A nanobody against a Secundilactobacillus DUF2969 domain-containing protein

The target is a DUF2969 domain-containing protein from Secundilactobacillus, and the surface the nanobody covers is mostly greasy with an acidic edge. It combines a loop and strand near the start of the chain with one face of a later helix. All the structures and outcomes here are computed: which way each change moves binding is a model's prediction, and no experiment has checked it.

Target sequence: MSKKNRPIEVNIEEHEDAGVTITDVLVGQTKIGEVRPVEDRFDAKLEGESTMRFKTLDEAVESLLMKYNLHHG
Starting nanobody: EVQLLESGGGLVQAGDSLRLSCAASGRTSSIKQMGWFRQAPGKEREFVAAINGILGSTYYADSVKGRFTISRDNAKNTVYLQMNSLKPEDTAIYYCAAMTKYFFNAYDDEELYDYWGQGTQVTVSS

Computed backbone of the complex, before any changes:
Amino acid sequence: MSKKNRPIEVNIEEHEDAGVTITDVLVGQTKIGEVRPVEDRFDAKLEGESTMRFKTLDEAVESLLMKYNLHHG
Amino acid sequence: EVQLLESGGGLVQAGDSLRLSCAASGRTSSIKQMGWFRQAPGKEREFVAAINGILGSTYYADSVKGRFTISRDNAKNTVYLQMNSLKPEDTAIYYCAAMTKYFFNAYDDEELYDYWGQGTQVTVSS
């Protein structure tokens, strides 16, 4: 039952919401959160948690994955 | 169904620079991450650098940070490794590798790389 680290397979998808491109972050086939551009920043939201704000898309996505990994790792 | 071809290796002196290239062909749209590994004589193959094809993030082994830079040209399906301030201990066969799935925080796990080039020799004389 107890396994050491499992690699987390990540998929990045996009969709449009009212003309804005939203970045969906998935672990395997399960969406865990999304990143939305807001003015000159990026809002990252892990499902069930508060929105976090970052300067770049890369930072936002990596922070979602890091937080996900802490809760599930 | 992905082919990787390294080039740019050679014999140089300590302190010199060298740029390696890795050209990808075939079903290149399936590539999610590319990396460089190296194997010195009598040693195990070790991670050097990687670049995430989706996010553009780069990662480096501690032994090469600040000296080596990985980059890519998506239009040419080519990844580069700029190697500056070369040392004799950088002597190795350098392998390009490609991952068709993205695994978070696993960029240095060679078992997750699906495709490998044949390697290019870099020799740094003192």

Both chains are numbered sequentially from the first residue shown, not by an antibody scheme. In the starting model, the binder's CDR3 does most of the work. Its Y102 pairs backbone to backbone with target V10 and also packs against it, while F104 pairs the same way with I8 and lies against I8, L65 and M66. F103 rests on P7 and E9, K101 on E9, and L112 on P7. From CDR2, I54 meets I12, L55 meets V61, and S57 hydrogen-bonds to E62. Each round is judged against the incumbent, the running best design, which is replaced only when a variant beats it.

Round 1. The mutation is Y102T, in the middle of CDR3, and it underperforms the starting design by a wide margin in silico. Y102 had offered target V10 both a backbone hydrogen bond and an aromatic face. With T102 the model finds no placement it trusts, so there are no new contacts to compare. Threonine is small and has no ring, which probably leaves too little to cover the greasy V10. The starting design remains the incumbent.

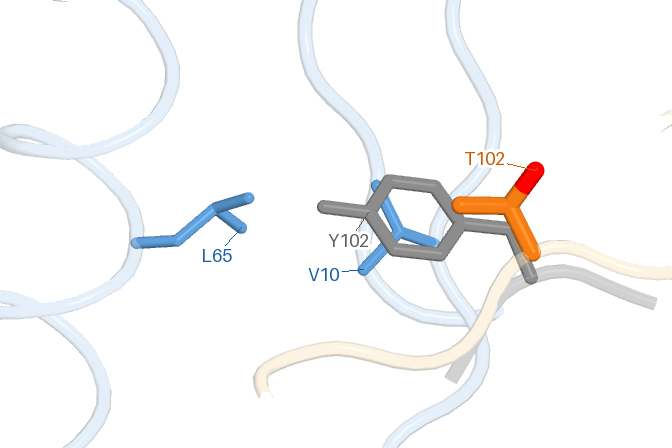
Close-up of Y102T near target residues V10 and L65, with the old side chain in gray, the new one in orange and the target in blue. These views use one predicted model apiece and draw its polar contacts as dashes; the discussion ignores those that don't recur across predictions.

Round 2. Y102W/F103Y changes two neighboring CDR3 aromatics, and the pair outperforms the incumbent in silico. W102 keeps the backbone bond and the packing on target V10, and now reaches I12 and L65 as well. Y103 stays on P7 and E9, just as F103 did. Nearby, L55 adds contact with D58 and F104 with N69. The larger ring of tryptophan plausibly accounts for the wider greasy contact, though the two mutations were not tested apart. The double mutant becomes the incumbent.

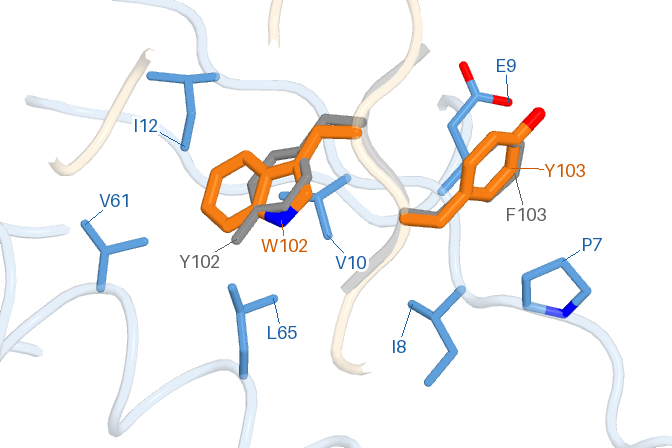
Close-up of Y102W/F103Y with target residues P7, I8, E9, V10, I12, V61 and L65.

Round 3. G56R puts a long, positively charged side chain into CDR2, and the prediction is essentially unchanged. G56 had no lasting contact with the target, and R56 only grazes D58. The charges are opposite, but the model shows no salt bridge between them, which may be why nothing is gained. The incumbent stays.

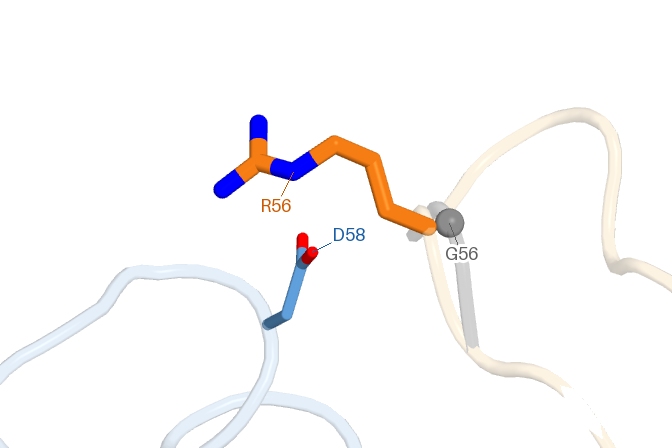
Close-up of G56R with target residue D58.

Round 4. Y59R/W102M/Y103H/F104L alters one CDR2 position and three consecutive CDR3 positions, and the predicted loss is large. In the incumbent, Y59 hydrogen-bonds to target E62, W102 covers V10, I12 and L65, Y103 sits on P7 and E9, and F104 lies over I8, L65, M66 and N69. The variant has no dependable pose, so none of the replacements can be assigned contacts. Losing three neighboring aromatics at once is a likely cause, but the round cannot say which mutation matters most. The incumbent is kept.

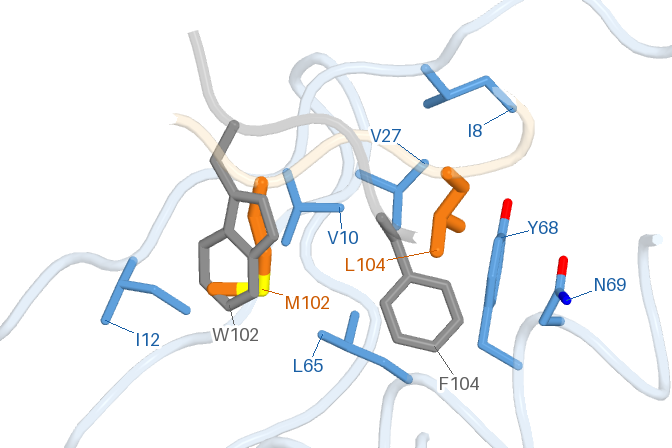
Close-up of F104L and W102M with target residues I8, V10, I12, V27, L65, Y68 and N69.

Round 5. F104W is a single aromatic exchange in CDR3, and it brings a predicted gain. The backbone bond to target I8 survives, as does the packing on I8, L65, M66 and N69. W104 adds contact with V10 and a hydrogen bond to E62. Tryptophan is both larger than phenylalanine and able to hydrogen-bond through its ring nitrogen, which fits a spot where greasy residues lie beside an acidic one. Because the mutation stands alone, the improvement belongs to it. The new design is now the incumbent.

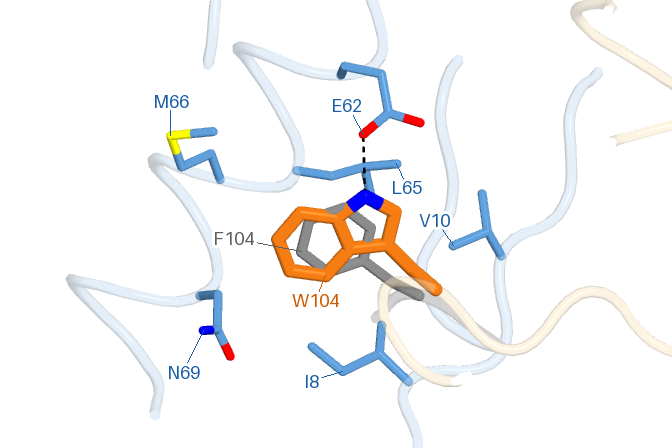
Close-up of F104W with target residues I8, V10, E62, L65, M66 and N69.

Round 6. Q33E/T100K/N105Q/D109R spreads four changes over CDR1 and CDR3, and together they outperform the incumbent in silico. None of the four original residues had a steady target contact. E33 and K100 still have none, and Q105 only brushes E62, but the side chain of R109 hydrogen-bonds to the backbone of target N5. Among unchanged binder residues, S57 now bonds to D58, K101 forms a salt bridge with E9, and L112 packs on P7. Arginine's long, polar side chain may help it reach N5, but the gain can't be divided among the four. All of them are carried forward.

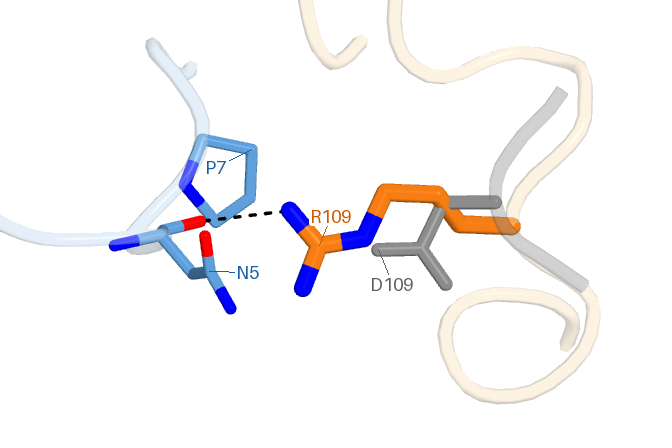
Close-up of D109R with target residues N5 and P7.

Round 7. K101D/Y103G changes two CDR3 residues that both touch target E9, and the variant falls far below the incumbent in silico. K101 had packed on E9 and paired with its charge, while Y103 had covered P7 and E9. The model offers no trustworthy pose for the replacements. Aspartate would set a negative charge near the negative E9, and glycine has no side chain to cover anything, so either could contribute. The incumbent holds.

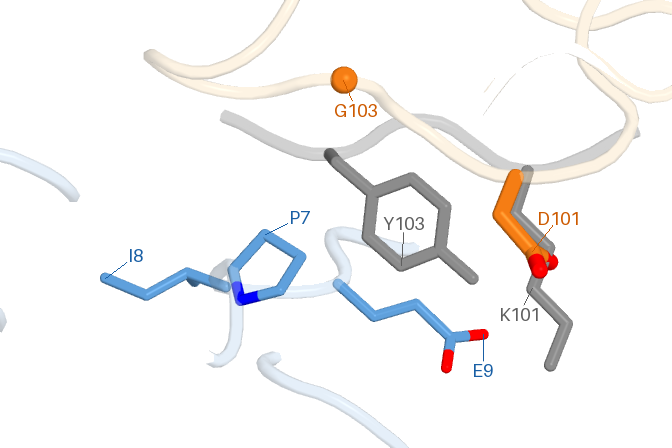
Close-up of Y103G and K101D, laid onto the earlier design's pose, with target residues P7, I8 and E9.

Round 8. W102F/Y103W/W104A/A106L reshapes the center of CDR3, and a large predicted loss follows. The incumbent's W102 covers target V10, I12 and L65; Y103 covers P7 and E9; W104 spans I8, E62, L65, M66 and N69 and hydrogen-bonds to E62; A106 makes only slight contact with P7. No reliable arrangement emerges for the variant. Alanine at 104 removes a big aromatic surface, which is a reasonable suspect, though the other three changes cloud the reading. The incumbent is unchanged.

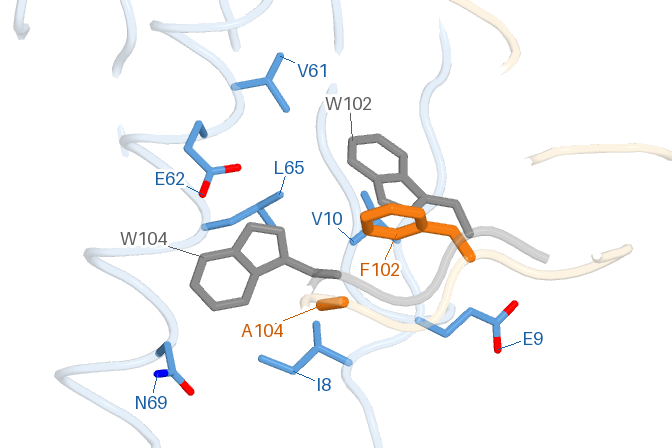
Close-up of W104A and W102F, laid onto the earlier design's pose, with target residues I8, E9, V10, V61, E62, L65 and N69.

Round 9. L55H/Y103V/Q105M/L112K touches CDR2 once and CDR3 three times, and it underperforms heavily in silico. L55 had packed on target L57, D58 and V61, Y103 on P7 and E9, and L112 on P7, with Q105 lightly touching E62. The variant's pose is too uncertain to read. Two greasy leucines give way to polar or charged side chains, a poor match for V61 and P7, but blame cannot be assigned to any one mutation. The incumbent stays in place.

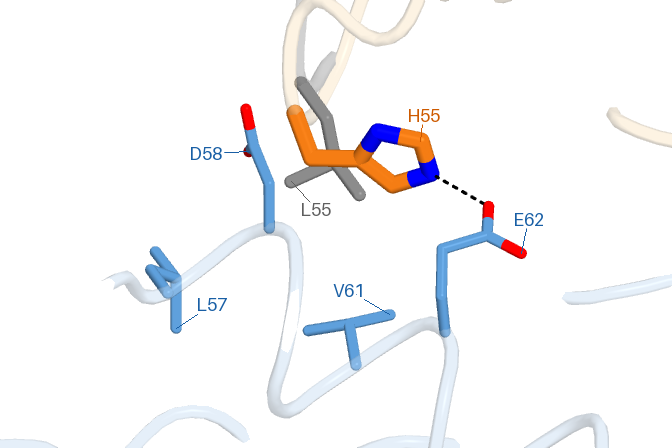
Close-up of L55H with target residues L57, D58, V61 and E62.

Round 10. L55Y/Y103G/W104D/R109S combines one CDR2 change with three in CDR3, and the prediction drops sharply. At stake are L55's packing on target L57, D58 and V61, Y103's cover of P7 and E9, W104's broad contact with the helix and I8, and R109's bond to the N5 backbone. The model cannot place the new interface with confidence. Aspartate at 104 would bring a negative charge to greasy residues and to acidic E62, a probable but unisolated problem. The incumbent remains.

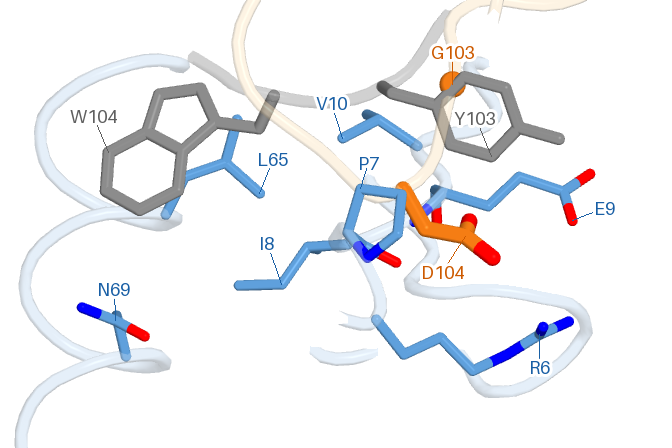
Close-up of W104D and Y103G, laid onto the earlier design's pose, with target residues R6, P7, I8, E9, V10, L65 and N69.

Round 11. M99A trims a side chain at the start of CDR3, and the prediction barely moves. Neither M99 nor A99 has a steady contact with the target, so a neutral result is consistent with the model. The incumbent is retained.

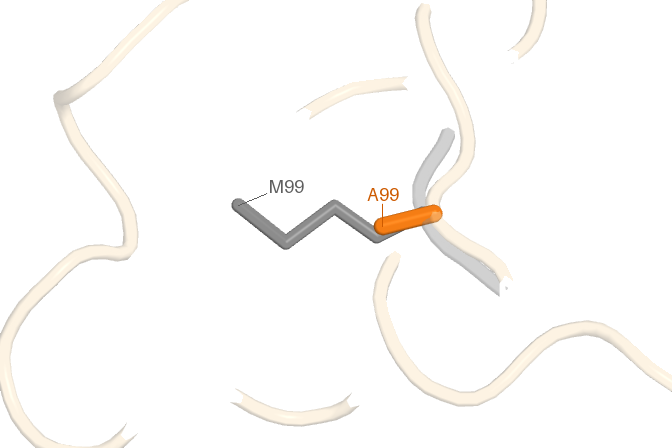
Close-up of M99A, with no target residue close enough to be drawn.

Round 12. I54L/L55R/W102F/Y103F makes two changes in CDR2 and two in CDR3, and the result is a plain predicted loss. L54 still packs on target I12, and F103 keeps P7 and E9 while adding I8. R55 gains a salt bridge with D58 but gives up V61. F102 keeps V10 and its backbone bond yet loses I12 and L65. Q105 gains a hydrogen bond to E62, while S57 loses its bond to D58. The smaller ring at 102 may explain the lost greasy contact, and the new salt bridge evidently doesn't make up for the whole set. The incumbent stands.

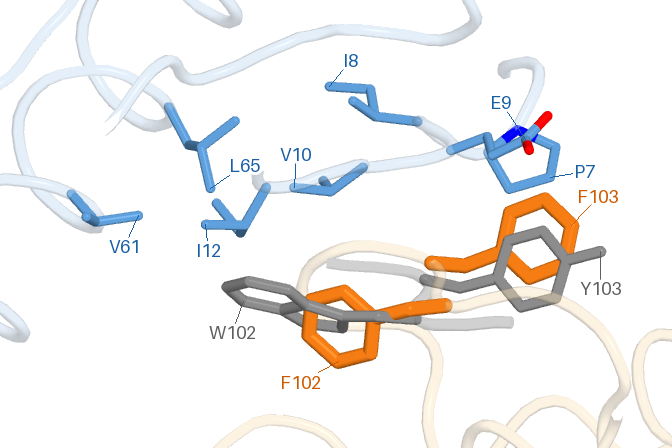
Close-up of W102F and Y103F with target residues P7, I8, E9, V10, I12, V61 and L65.

Round 13. L55P/S57N/Y103F/R109H again mixes CDR2 and CDR3, and it trails the incumbent by a wide margin in silico. P55 keeps only target D58, losing L57 and V61. N57 preserves the hydrogen bond to D58, and F103 preserves the packing on P7 and E9. H109 no longer reaches N5. The shrunken greasy contact at 55 is the clearest difference, but the contacts alone don't fully explain so large a drop. The incumbent continues.

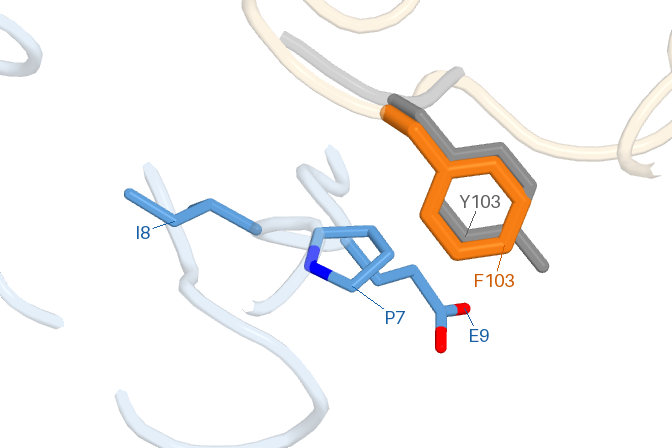
Close-up of Y103F with target residues P7, I8 and E9.

Round 14. Q105R/R109G shifts an arginine from one CDR3 position to another, and the variant comes out level with the incumbent. R105 forms a salt bridge with target E62, where Q105 made only light contact. G109 loses the bond to the N5 backbone. The gain and the loss may cancel, although the pair was never separated. With no improvement, the incumbent is kept.

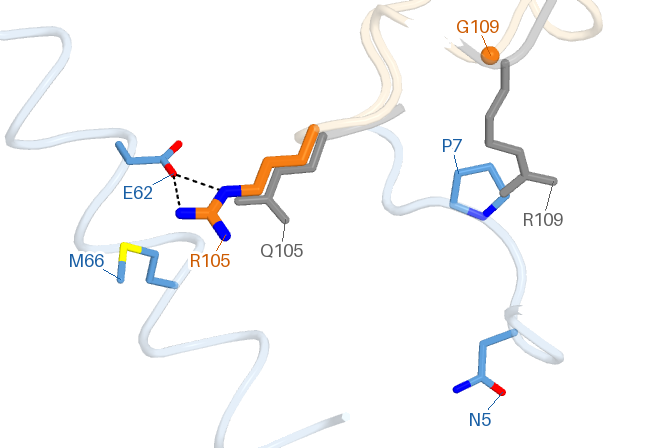
Close-up of Q105R/R109G with target residues N5, P7, E62 and M66.

Round 15. A106P is a lone change in CDR3, and it carries a large predicted loss. P106 actually packs on target P7 more firmly than A106 did, and Q105 gains a backbone bond with I8. Elsewhere, S57 loses D58, K101 loses its salt bridge with E9, and L112 loses P7. Proline restricts the backbone, so it may disturb how the loop presents its neighbors. The incumbent survives.

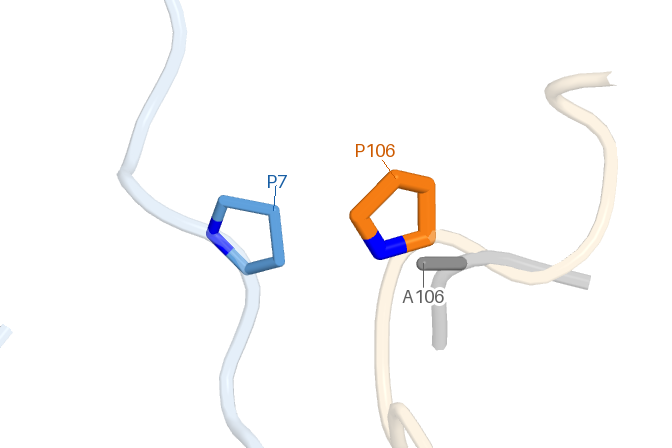
Close-up of A106P with target residue P7.

Round 16. K101N/Y103N places two asparagines in CDR3, and the pair underperforms by a large margin in silico. K101 had packed on target E9 and formed a salt bridge with it, and Y103 had covered P7 and E9. The model gives no reliable pose for the variant. Asparagine has neither lysine's charge nor tyrosine's ring, so both kinds of contact are probably weakened, in unknown proportion. The incumbent is not replaced.

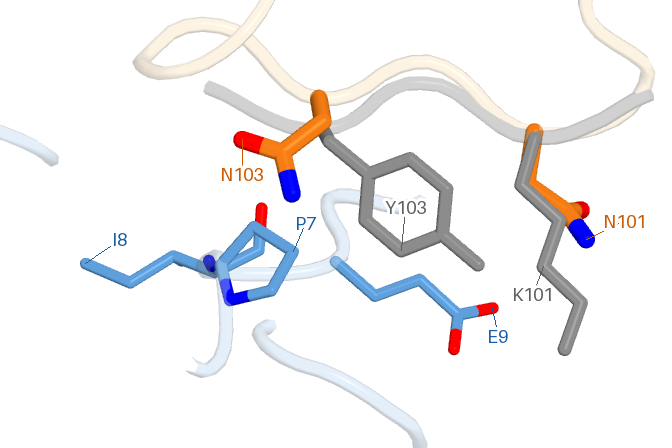
Close-up of Y103N and K101N, laid onto the earlier design's pose, with target residues P7, I8 and E9.

The best design is therefore the one from round 6, carrying Q33E/T100K/Y102W/F103Y/F104W/N105Q/D109R relative to the start. It is predicted to be far better than the starting nanobody, with a confidently modelled interface.

Final nanobody: EVQLLESGGGLVQAGDSLRLSCAASGRTSSIKEMGWFRQAPGKEREFVAAINGILGSTYYADSVKGRFTISRDNAKNTVYLQMNSLKPEDTAIYYCAAMKKWYWQAYDREELYDYWGQGTQVTVSS

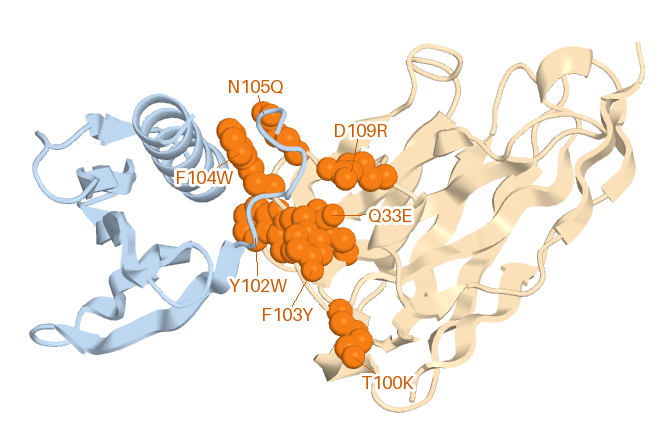
The whole final complex, with the target in pale blue, the binder in pale orange and the side chains that differ from the start shown as orange spheres.

What this target wants, as far as the predictions go, is a broad aromatic CDR3 with greasy support from CDR2. Position 104 gives the clearest lesson: tryptophan beats phenylalanine on its own, covering I8 and the helix around L65 while bonding to E62. Leucine, alanine and aspartate there all appear in losing combinations. At 102, a large aromatic suits V10, I12 and L65; threonine alone fails badly in the model, and tryptophan arrived in a winning pair. At 103, an aromatic that covers P7 and E9 looks sensible, but tyrosine and phenylalanine were never compared in isolation, and tryptophan appeared only in a losing set.

Position 101 probably favors a positive charge facing E9, since aspartate and asparagine both came with losses, each time alongside a change at 103. At 55, leucine fits the patch formed by L57, D58 and V61, and every replacement belonged to a losing group. Leucine at 112 suits P7, with the same caution. Arginine at 109 can reach N5, yet that bond looks dispensable when 105 carries an arginine facing E62. Positions 56 and 99 seem tolerant of the single changes tried. The predictions advise against proline at 106, and suggest caution with small or acidic side chains in the aromatic center of CDR3.